# Tuning an antibody against a Lentzea helix-turn-helix protein

The target was a sigma factor-like helix-turn-helix DNA-binding protein from Lentzea, possibly a single domain of it: MTTRGTRTPGAGLVADALSALEPEHRVVVVRAFYGGESVTELSAALGLSRAVVKFRLHLGLHAFRKALQENGVMES

The starting antibody Fv was: VH: EVKLVESGGGLVQPGGSRKLSCAASGFTFSKYFMAWVRQAPGKGPEWVAFITPKGKNIYYADTVTGRFTISRENAKNTLYLEMSSLRSEDTAMYYCARQNFIGLFFLPFDYWGQGTSVTVSS VL: DVVMTQTPLSLPVSLGDQASISCRSSQSLKIYGGGSALHWYLQKPGQSPKLLIYKGSNRFSGVPDRFSGSGSGTDFTLKISRVEAEDLGVYFCSQNLLGNTTFGGGTKLEIK

The predicted pose of the binder on its target:
């Protein structure tokens, strides 16, 4: 049994994979992909340059894909 | 042609057990996420259980946790739902449905079976 | 949980009419790339749900172009430009933003 914020298909897999990310990477990945916020909007909201947001997204997505592969959601 | 066929439903008394099966054909079963979704009469559908393509991870709705067990046999292209401690609120049409994960998103359930009816009454 | 609210509950029409069905979510469903994690299904009498529209506005394979989806954020609309007899049934919206799927209660499209 896993601890999740929801009771639905896939939510635990996504939540588990996101929990493997460093917090600073997780926040930009979640807000960009599952919140639809642009790099410019995230830059303003987080007080970070657009370059830092892009960098955190790059690292965060790499880690996220790896975690999804380990959970069996994605193949290599 | 993608085809999903459920079986194993019927009338059962409260506290009883039932095992549902879903036979899949027309696609590479082992590459898809599979789910059970139920629909009580006159209501919208409700997701029940979900299993990854290789069976590595399994998730349940809170309403069924501890009572239902989802499983799959990829060699037989078959999905299962074992139900125990059945209650009147479990009365529904039970569908199997497939789902994919593309571009970091789950796609919606694109194909559903025709369903098998489970009625729990005293 | 993300609550999906559909209106109207019943929509009587004459064949050839335009029909509009509304779906509202309790949270924003915006996703990367400008779409939404919002989908539409039709359940004809005696049948299982069939996917019509995914990610807010994309027609699923084989769905006629008289069906269109629009909206974003929390407010979504399904339009049928000219209702045909085969379009009658119950329409459901659903969301699966983080993989958690919830459905609306349905809108019955029926003949006046």
């Amino acid at each position: 049994m896993t601890t999740r914020g929801t009771r639905t298909p896939g939510a635990g897999l996504v939540a588990d994979a996101l929990s493997a990310l460093e917090p600073e990477h997780r926040v930009v990945v979640v807000r960009a992909f599952y919140g639809g916020e642009s790099v410019t909007e995230l830059s303003a909201a987080l007080g970070l340059s657009r370059a830092v947001v892009k960098f955190r997204l790059h690292l965060g997505l790499h880690a996220f894909r790896k975690a999804l592969q380990e959970n069996g959601v994605m193949e290599s | 042609e993608v085809k999903l066929v459920e079986s194993g439903g019927g009338l059962v008394q409260p506290g009883g057990s039932r095992k549902l099966s879903c036979a899949a054909s027309g696609f590479t079963f082992s590459k898809y996420f599979m789910a059970w979704v139920r629909q009580a009469p006159g209501k919208g559908p409700e997701w029940v259980a979900f299993i990854t393509p290789k069976g590595k991870n399994i998730y349940y709705a809170d309403t069924v946790t501890g009572r239902f067990t989802i499983s799959r046999e990829n060699a037989k292209n078959t999905l299962y739902l074992e139900m125990s401690s059945l209650r009147s609120e479990d009365t529904a049409m039970y569908y199997c449905a497939r789902q994919n994960f593309i571009g970091l998103f789950f796609l919606p359930f694109d194909y559903w079976g025709q369903g098998t009816s489970v009625t729990v009454s005293s | 949980d993300v609550v999906m609210t559909q209106t109207p509950l019943s929509l009587p029409v004459s064949l050839g009419d335009q029909a509009s069905i509304s779906c509202r979510s309790s949270q924003s469903l915006k996703i990367y790339g400008g779409g939404s994690a919002l989908h539409w299904y039709l359940q004809k009498p005696g049948q299982s749900p069939k996917l019509l529209i995914y990610k807010g506005s994309n027609r699923f394979s084989g769905v006629p172009d008289r069906f269109s989806g629009s909206g974003s954020g929390t407010d979504f609309t399904l339009k049928i430009s000219r209702v045909e007899a085969e379009d009658l049934g119950v329409y459901f919206c659903s969301q699966n933003l983080l993989g958690n799927t919830t459905f609306g209660g349905g809108t019955k499209l029926e003949i006046k």

Antibody residues are marked VH or VL and numbered sequentially along each chain. Unmarked residues belong to the target.

The site combined helical residues, including L13, F33, Y34, F64 and L68, with loops around P9 and V73. VH CDR-H2 lay against L13, VH CDR-H3 spanned the hydrophobic surface from F33 to M74, and VL loops flanked F33 and Y34.

All structures and binding outcomes here were computed, not measured. Each mutant was built on and compared with the incumbent, the best design so far.

## 1. VH I58T

The model suggested that VH I58T left affinity about where it was. This CDR-H2 isoleucine had no steady target contact, and threonine only grazed T2 and T3. VH Y59 picked up packing on P9, but the starting design remained the incumbent.

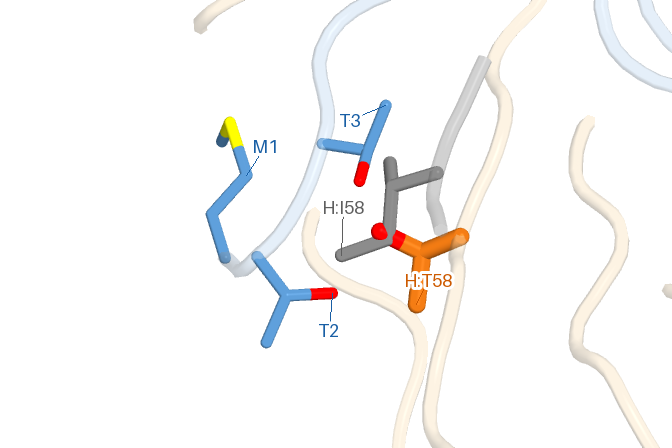
VH I58T near M1, T2 and T3, with the old side chain gray, the new one orange and target residues blue. These views use one predicted model apiece and draw its polar contacts as dashes; some don't hold up in repeat predictions, and the text doesn't count them.

## 2. VL Y32W, G99M and T101Y

Together, VL Y32W, G99M and T101Y were likely a major setback. No reliable pose emerged. In CDR-L1, VL Y32 had packed on F33 and shared a backbone hydrogen bond with it, while both CDR-L3 residues had brushed P9. Enlarging all three may have crowded the interface.

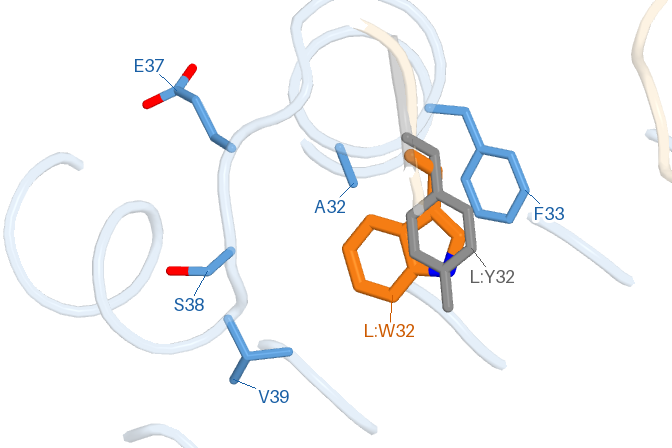
VL Y32W beside A32, F33 and E37.

## 3. VL G99M

For the antibody in complex with the target, VL G99M alone was a predicted affinity-reducing change. Methionine skimmed P9, G10 and A11 just as glycine had, so the contacts did not explain the loss. The loop may have needed glycine's backbone freedom.

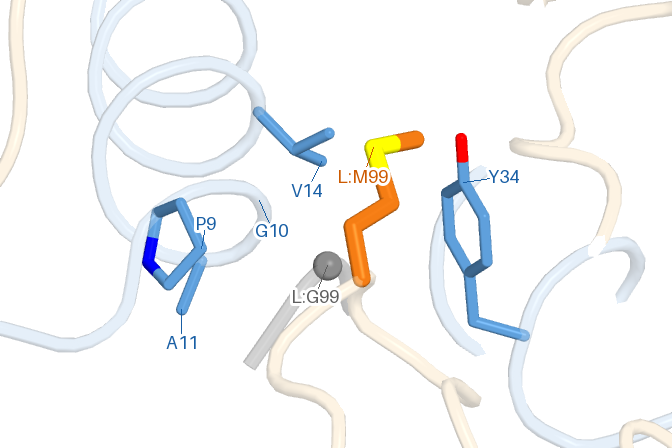
VL G99M near P9, G10 and A11.

## 4. VH T52W and VL G99Y

VH T52W with VL G99Y likely disfavored complex formation strongly. The model could not place this mutant with confidence. VH T52 had packed on L13 and VL G99 had sat near P9; either large ring might have been too much for its spot.

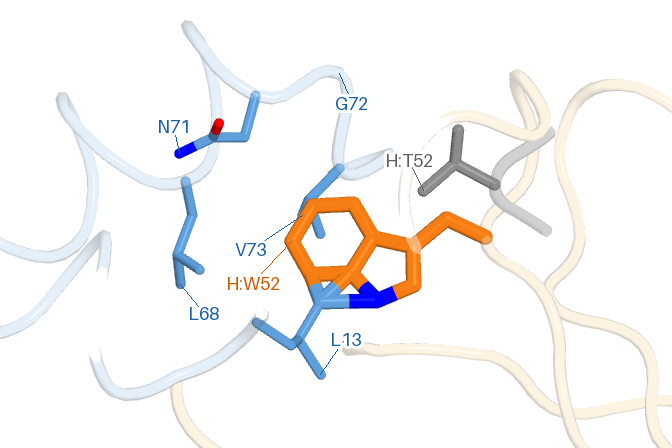
VH T52W near L13, N71 and V73.

## 5. VH I58T, VH Y59D and VL Y32L

When it came to VH I58T, VH Y59D and VL Y32L, predicted binding got better, and all three were carried forward. VH Y59 had packed on G12 and L13 and hydrogen-bonded to D16; aspartate instead formed a salt bridge with R7, which VH T58 also grazed. VL L32 kept the packing and backbone bond with F33 and added packing on A32, while VH T52 lost L13.

Since VH I58T alone had been neutral, the charge pair or the leucine's fit probably mattered more, though neither was isolated.

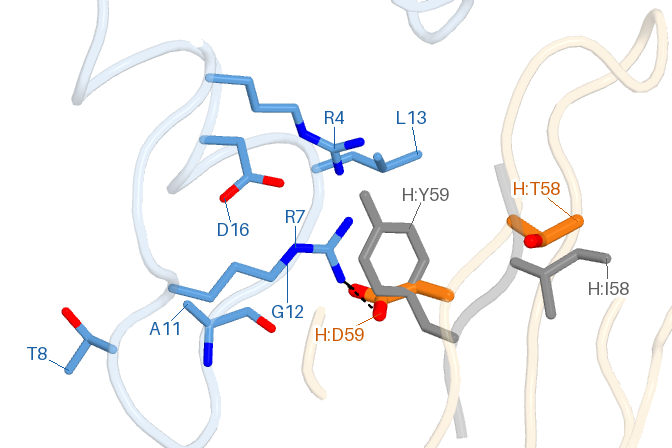
VH Y59D and I58T near R7, G12, L13 and D16.

## 6. VH F105Y

VH F105Y was expected to improve binding, and it joined the incumbent. This CDR-H3 ring still packed on F33 and Y34, and its new hydroxyl could account for an added hydrogen bond to the F33 backbone. That bond apparently outweighed the loss of VL L32's backbone bond to F33 and VL K30's packing on G36.

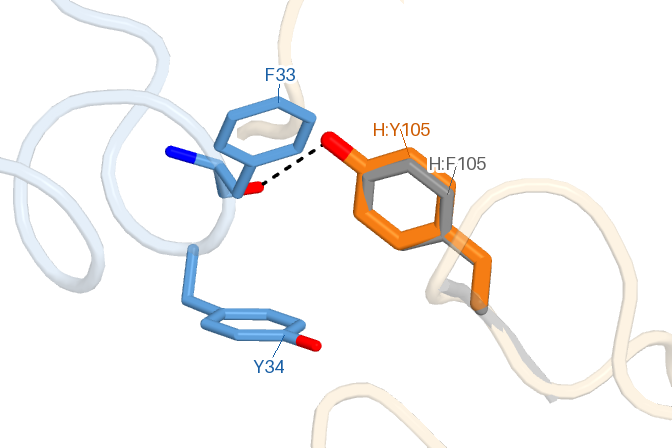
VH F105Y beside F33 and Y34.

## 7. VH K56F and VL L98V

The model suggested that VH K56F with VL L98V left affinity far lower, with no dependable pose. VH K56 had hydrogen-bonded to the E70 backbone and packed on N71 and G72, and VL L98 had rested on Y34. Phenylalanine lacks a side-chain donor and valine has less reach, so either could have been responsible.

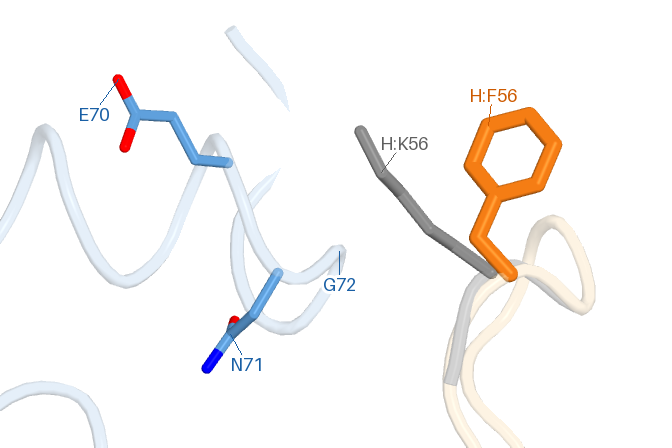
VH K56F overlaid on the incumbent's pose, near E70, N71 and G72.

## 8. VH D59F, VH Y105N and VL I31F

Combining VH D59F, VH Y105N and VL I31F was likely a severe setback. The complex was not confidently modelled. The substitutions removed the acid paired with R7 and the ring lying on F33 and Y34, and enlarged a residue that had only skirted F33 and G36. Their effects could not be separated.

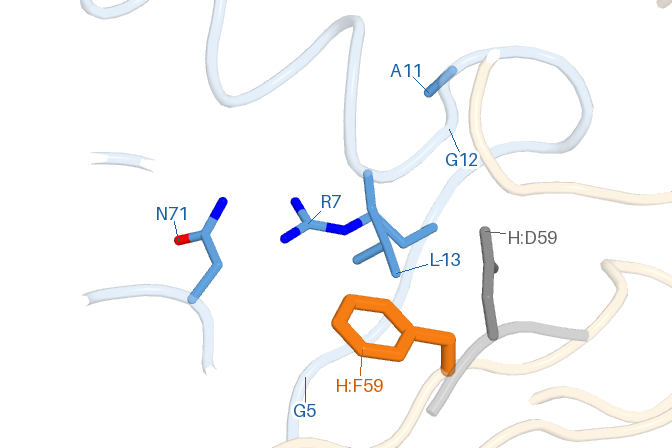
VH D59F near R7, G12 and L13.

## 9. VH L104P, VL L98V and VL N100Q

In complex with the target, VH L104P, VL L98V and VL N100Q were predicted to reduce affinity sharply. No convincing pose was found. VH L104 had packed on F33 and F64 and made a backbone hydrogen bond to Y34. Proline, rigid and lacking an amide hydrogen, could have disrupted that arrangement. The VL substitutions, at the Y34 contact and beside G10 to G12, may also have contributed.

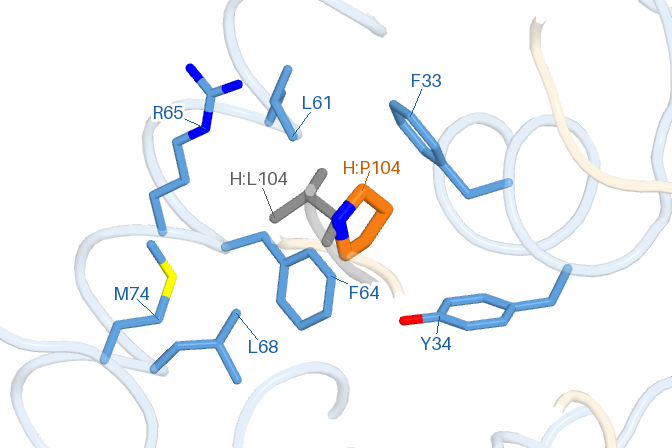
VH L104P near F33, Y34 and F64.

## 10. VH Y105F and VL I31V

VH Y105F with VL I31V likely disfavored complex formation. VH F105 kept its packing but lost the bond to the F33 backbone, while VL V31 touched F33 and G36 as lightly as isoleucine had. VL L32 regained its backbone bond and VL K30 packed on G35 and G36. This largely mirrored mutant 6, again pointing to the hydroxyl.

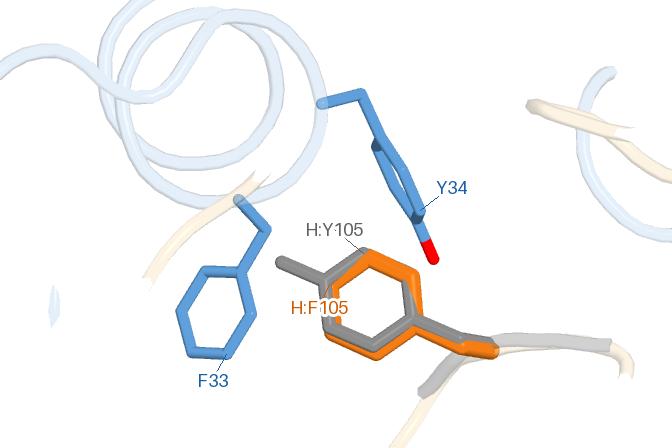
VH Y105F beside F33 and Y34.

## 11. VH F33V

As for VH F33V, predicted binding got much worse, and the pose became uncertain. This CDR-H1 phenylalanine had packed on V73. Valine is also hydrophobic, so the ring's size and shape probably mattered, either for reaching V73 or for supporting neighboring loops.

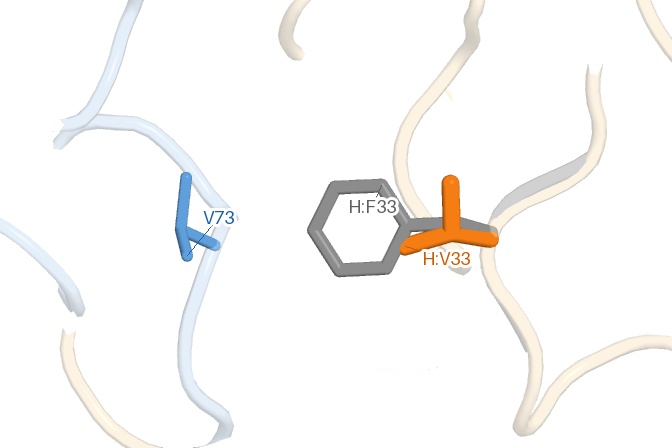
VH F33V overlaid on the incumbent's pose, near V73.

## 12. VH F50W, VH F101L and VL L98N

VH F50W, VH F101L and VL L98N were expected to weaken binding greatly. They yielded no trustworthy pose. Three hydrophobic contacts were altered at once: VH F50 on L13, VH F101 on V14, L68, V73 and M74, and VL L98 on Y34. Extra bulk, a lost ring or added polarity could each have spoiled the fit.

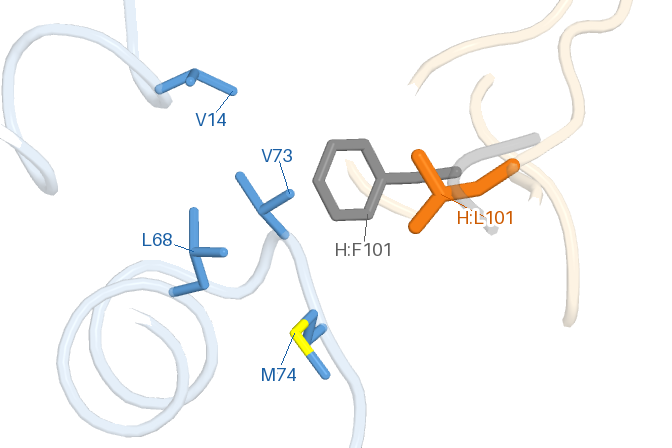
VH F101L overlaid on the incumbent's pose, near V14, L68, V73 and M74.

## 13. VH D59Y, VH Y105F and VL L32F

The model suggested that VH D59Y, VH Y105F and VL L32F left affinity much lower. VH Y59 traded the R7 salt bridge for packing on R4, G12, L13 and D16 and a hydrogen bond to D16. VH F105 lost its bond to F33, and VL F32 gained a backbone bond there but stopped packing on A32. VH K56 and N57 also lost packing. Broader contact at VH 59 apparently could not compensate.

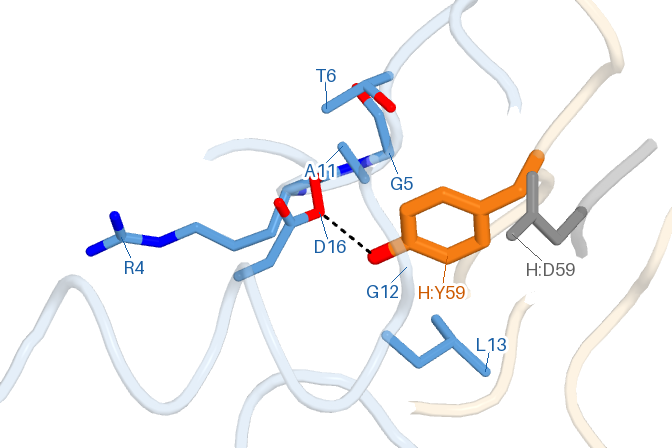
VH D59Y near R4, G12, L13 and D16.

## 14. VH T58D and D59W

VH T58D with D59W was likely a large setback. Tryptophan packed on G12 and L13 but gave up the R7 salt bridge. VH D58 lost threonine's faint touch on L13 and made no steady contact, so an acid one position over did not replace the pairing. VH K56 also slipped off G72.

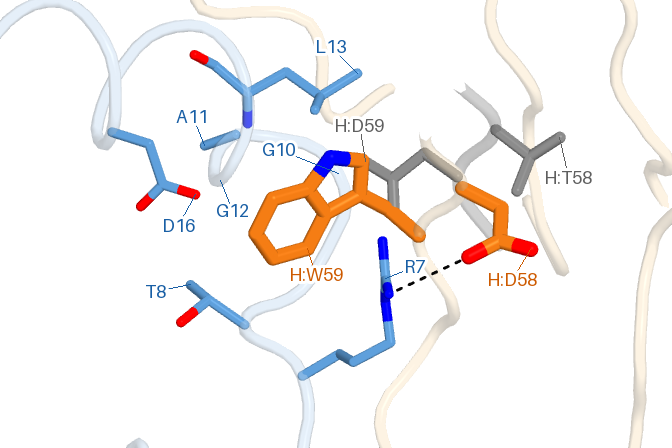
VH D59W and T58D near R7, G12 and L13.

## 15. VH L104E

For the bound antibody, VH L104E was predicted to be a strongly affinity-reducing change. The model settled on no reliable pose. Leucine had nestled against F33 and F64, where a carboxylate would probably shed water without adequate compensation, even with R65 nearby.

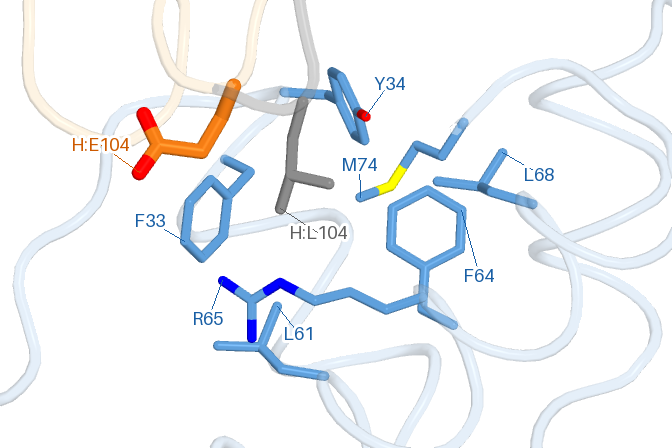
VH L104E overlaid on the incumbent's pose, near F33, F64 and R65.

## 16. VH D59E and L104F

VH D59E with L104F likely favored complex formation, and both entered the incumbent. VH F104 kept leucine's packing and backbone bond to Y34 while extending to L61, R65, L68 and M74. VH E59 exchanged the R7 salt bridge for packing on G12 and a hydrogen bond to the L13 backbone, and VH F50 lost L13.

Better filling of the hydrophobic pocket was a plausible explanation, but neither substitution was tested alone. The salt bridge itself appeared dispensable in this setting.

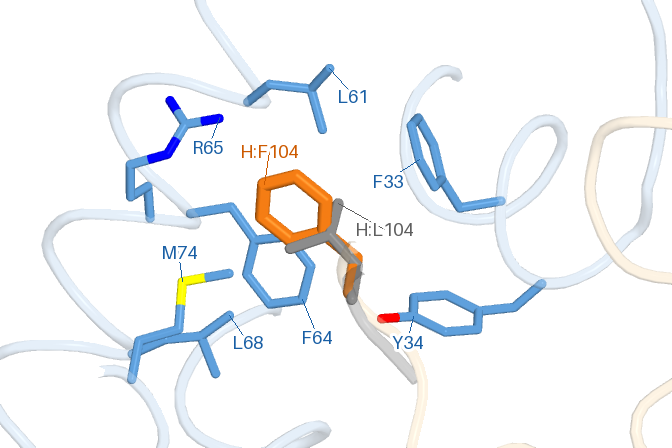
VH L104F among F33, L61, F64, R65, L68 and M74.

## 17. VH N57S

With VH N57S, predicted binding stayed about where it was. Serine preserved the packing on L13 and the hydrogen bond to the N71 backbone, suggesting that either small polar residue could serve. VH F50 gained packing on L13 and VH K56 on E70, but the incumbent was kept.

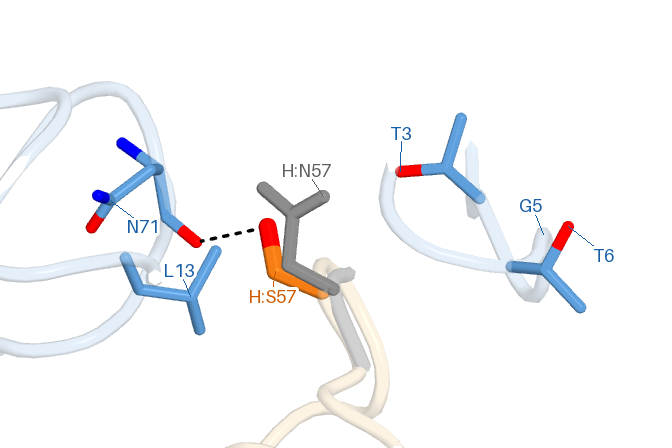
VH N57S near L13 and N71.

## The final design

Mutant 16 was the best overall, with a confidently modelled interface and far better predicted binding than the start. It carried VH I58T, Y59E, L104F and F105Y, plus VL Y32L.

Final sequence: VH: EVKLVESGGGLVQPGGSRKLSCAASGFTFSKYFMAWVRQAPGKGPEWVAFITPKGKNTEYADTVTGRFTISRENAKNTLYLEMSSLRSEDTAMYYCARQNFIGFYFLPFDYWGQGTSVTVSS VL: DVVMTQTPLSLPVSLGDQASISCRSSQSLKILGGGSALHWYLQKPGQSPKLLIYKGSNRFSGVPDRFSGSGSGTDFTLKISRVEAEDLGVYFCSQNLLGNTTFGGGTKLEIK

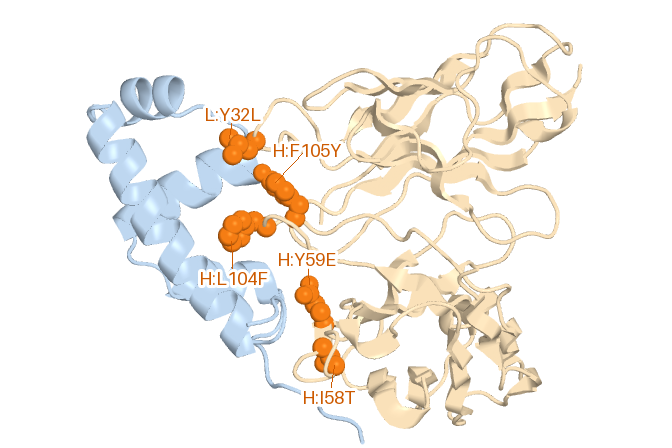
The final complex, with the target pale blue, the antibody pale orange and side chains that differ from the start as orange spheres.

## What the predictions favor

The predictions favored an aromatic core on the target's hydrophobic surface: VH F104 between F33 and the L61 to L68 helix, VH F101 against V14, L68, V73 and M74, and VH F33 on V73. VH 105 did best as tyrosine, which both packed on F33 and Y34 and bonded to the F33 backbone. Leucines at VL 32, 97 and 98 completed the packing around A32 to Y34.

At the edge, the favored design used polar groups to engage target backbone: VH K56 with E70, VH N57 (or serine) with N71, and VH E59 with L13. VH 59 was acidic in every improved design, although the evidence came from combined substitutions.

The clearest things to avoid were an acid at VH 104, a small side chain at VH 33 and bulk at VL G99. Less certainly, the predictions also argued against proline at VH 104, rings at VH 59, and shorter or polar replacements for VL L98.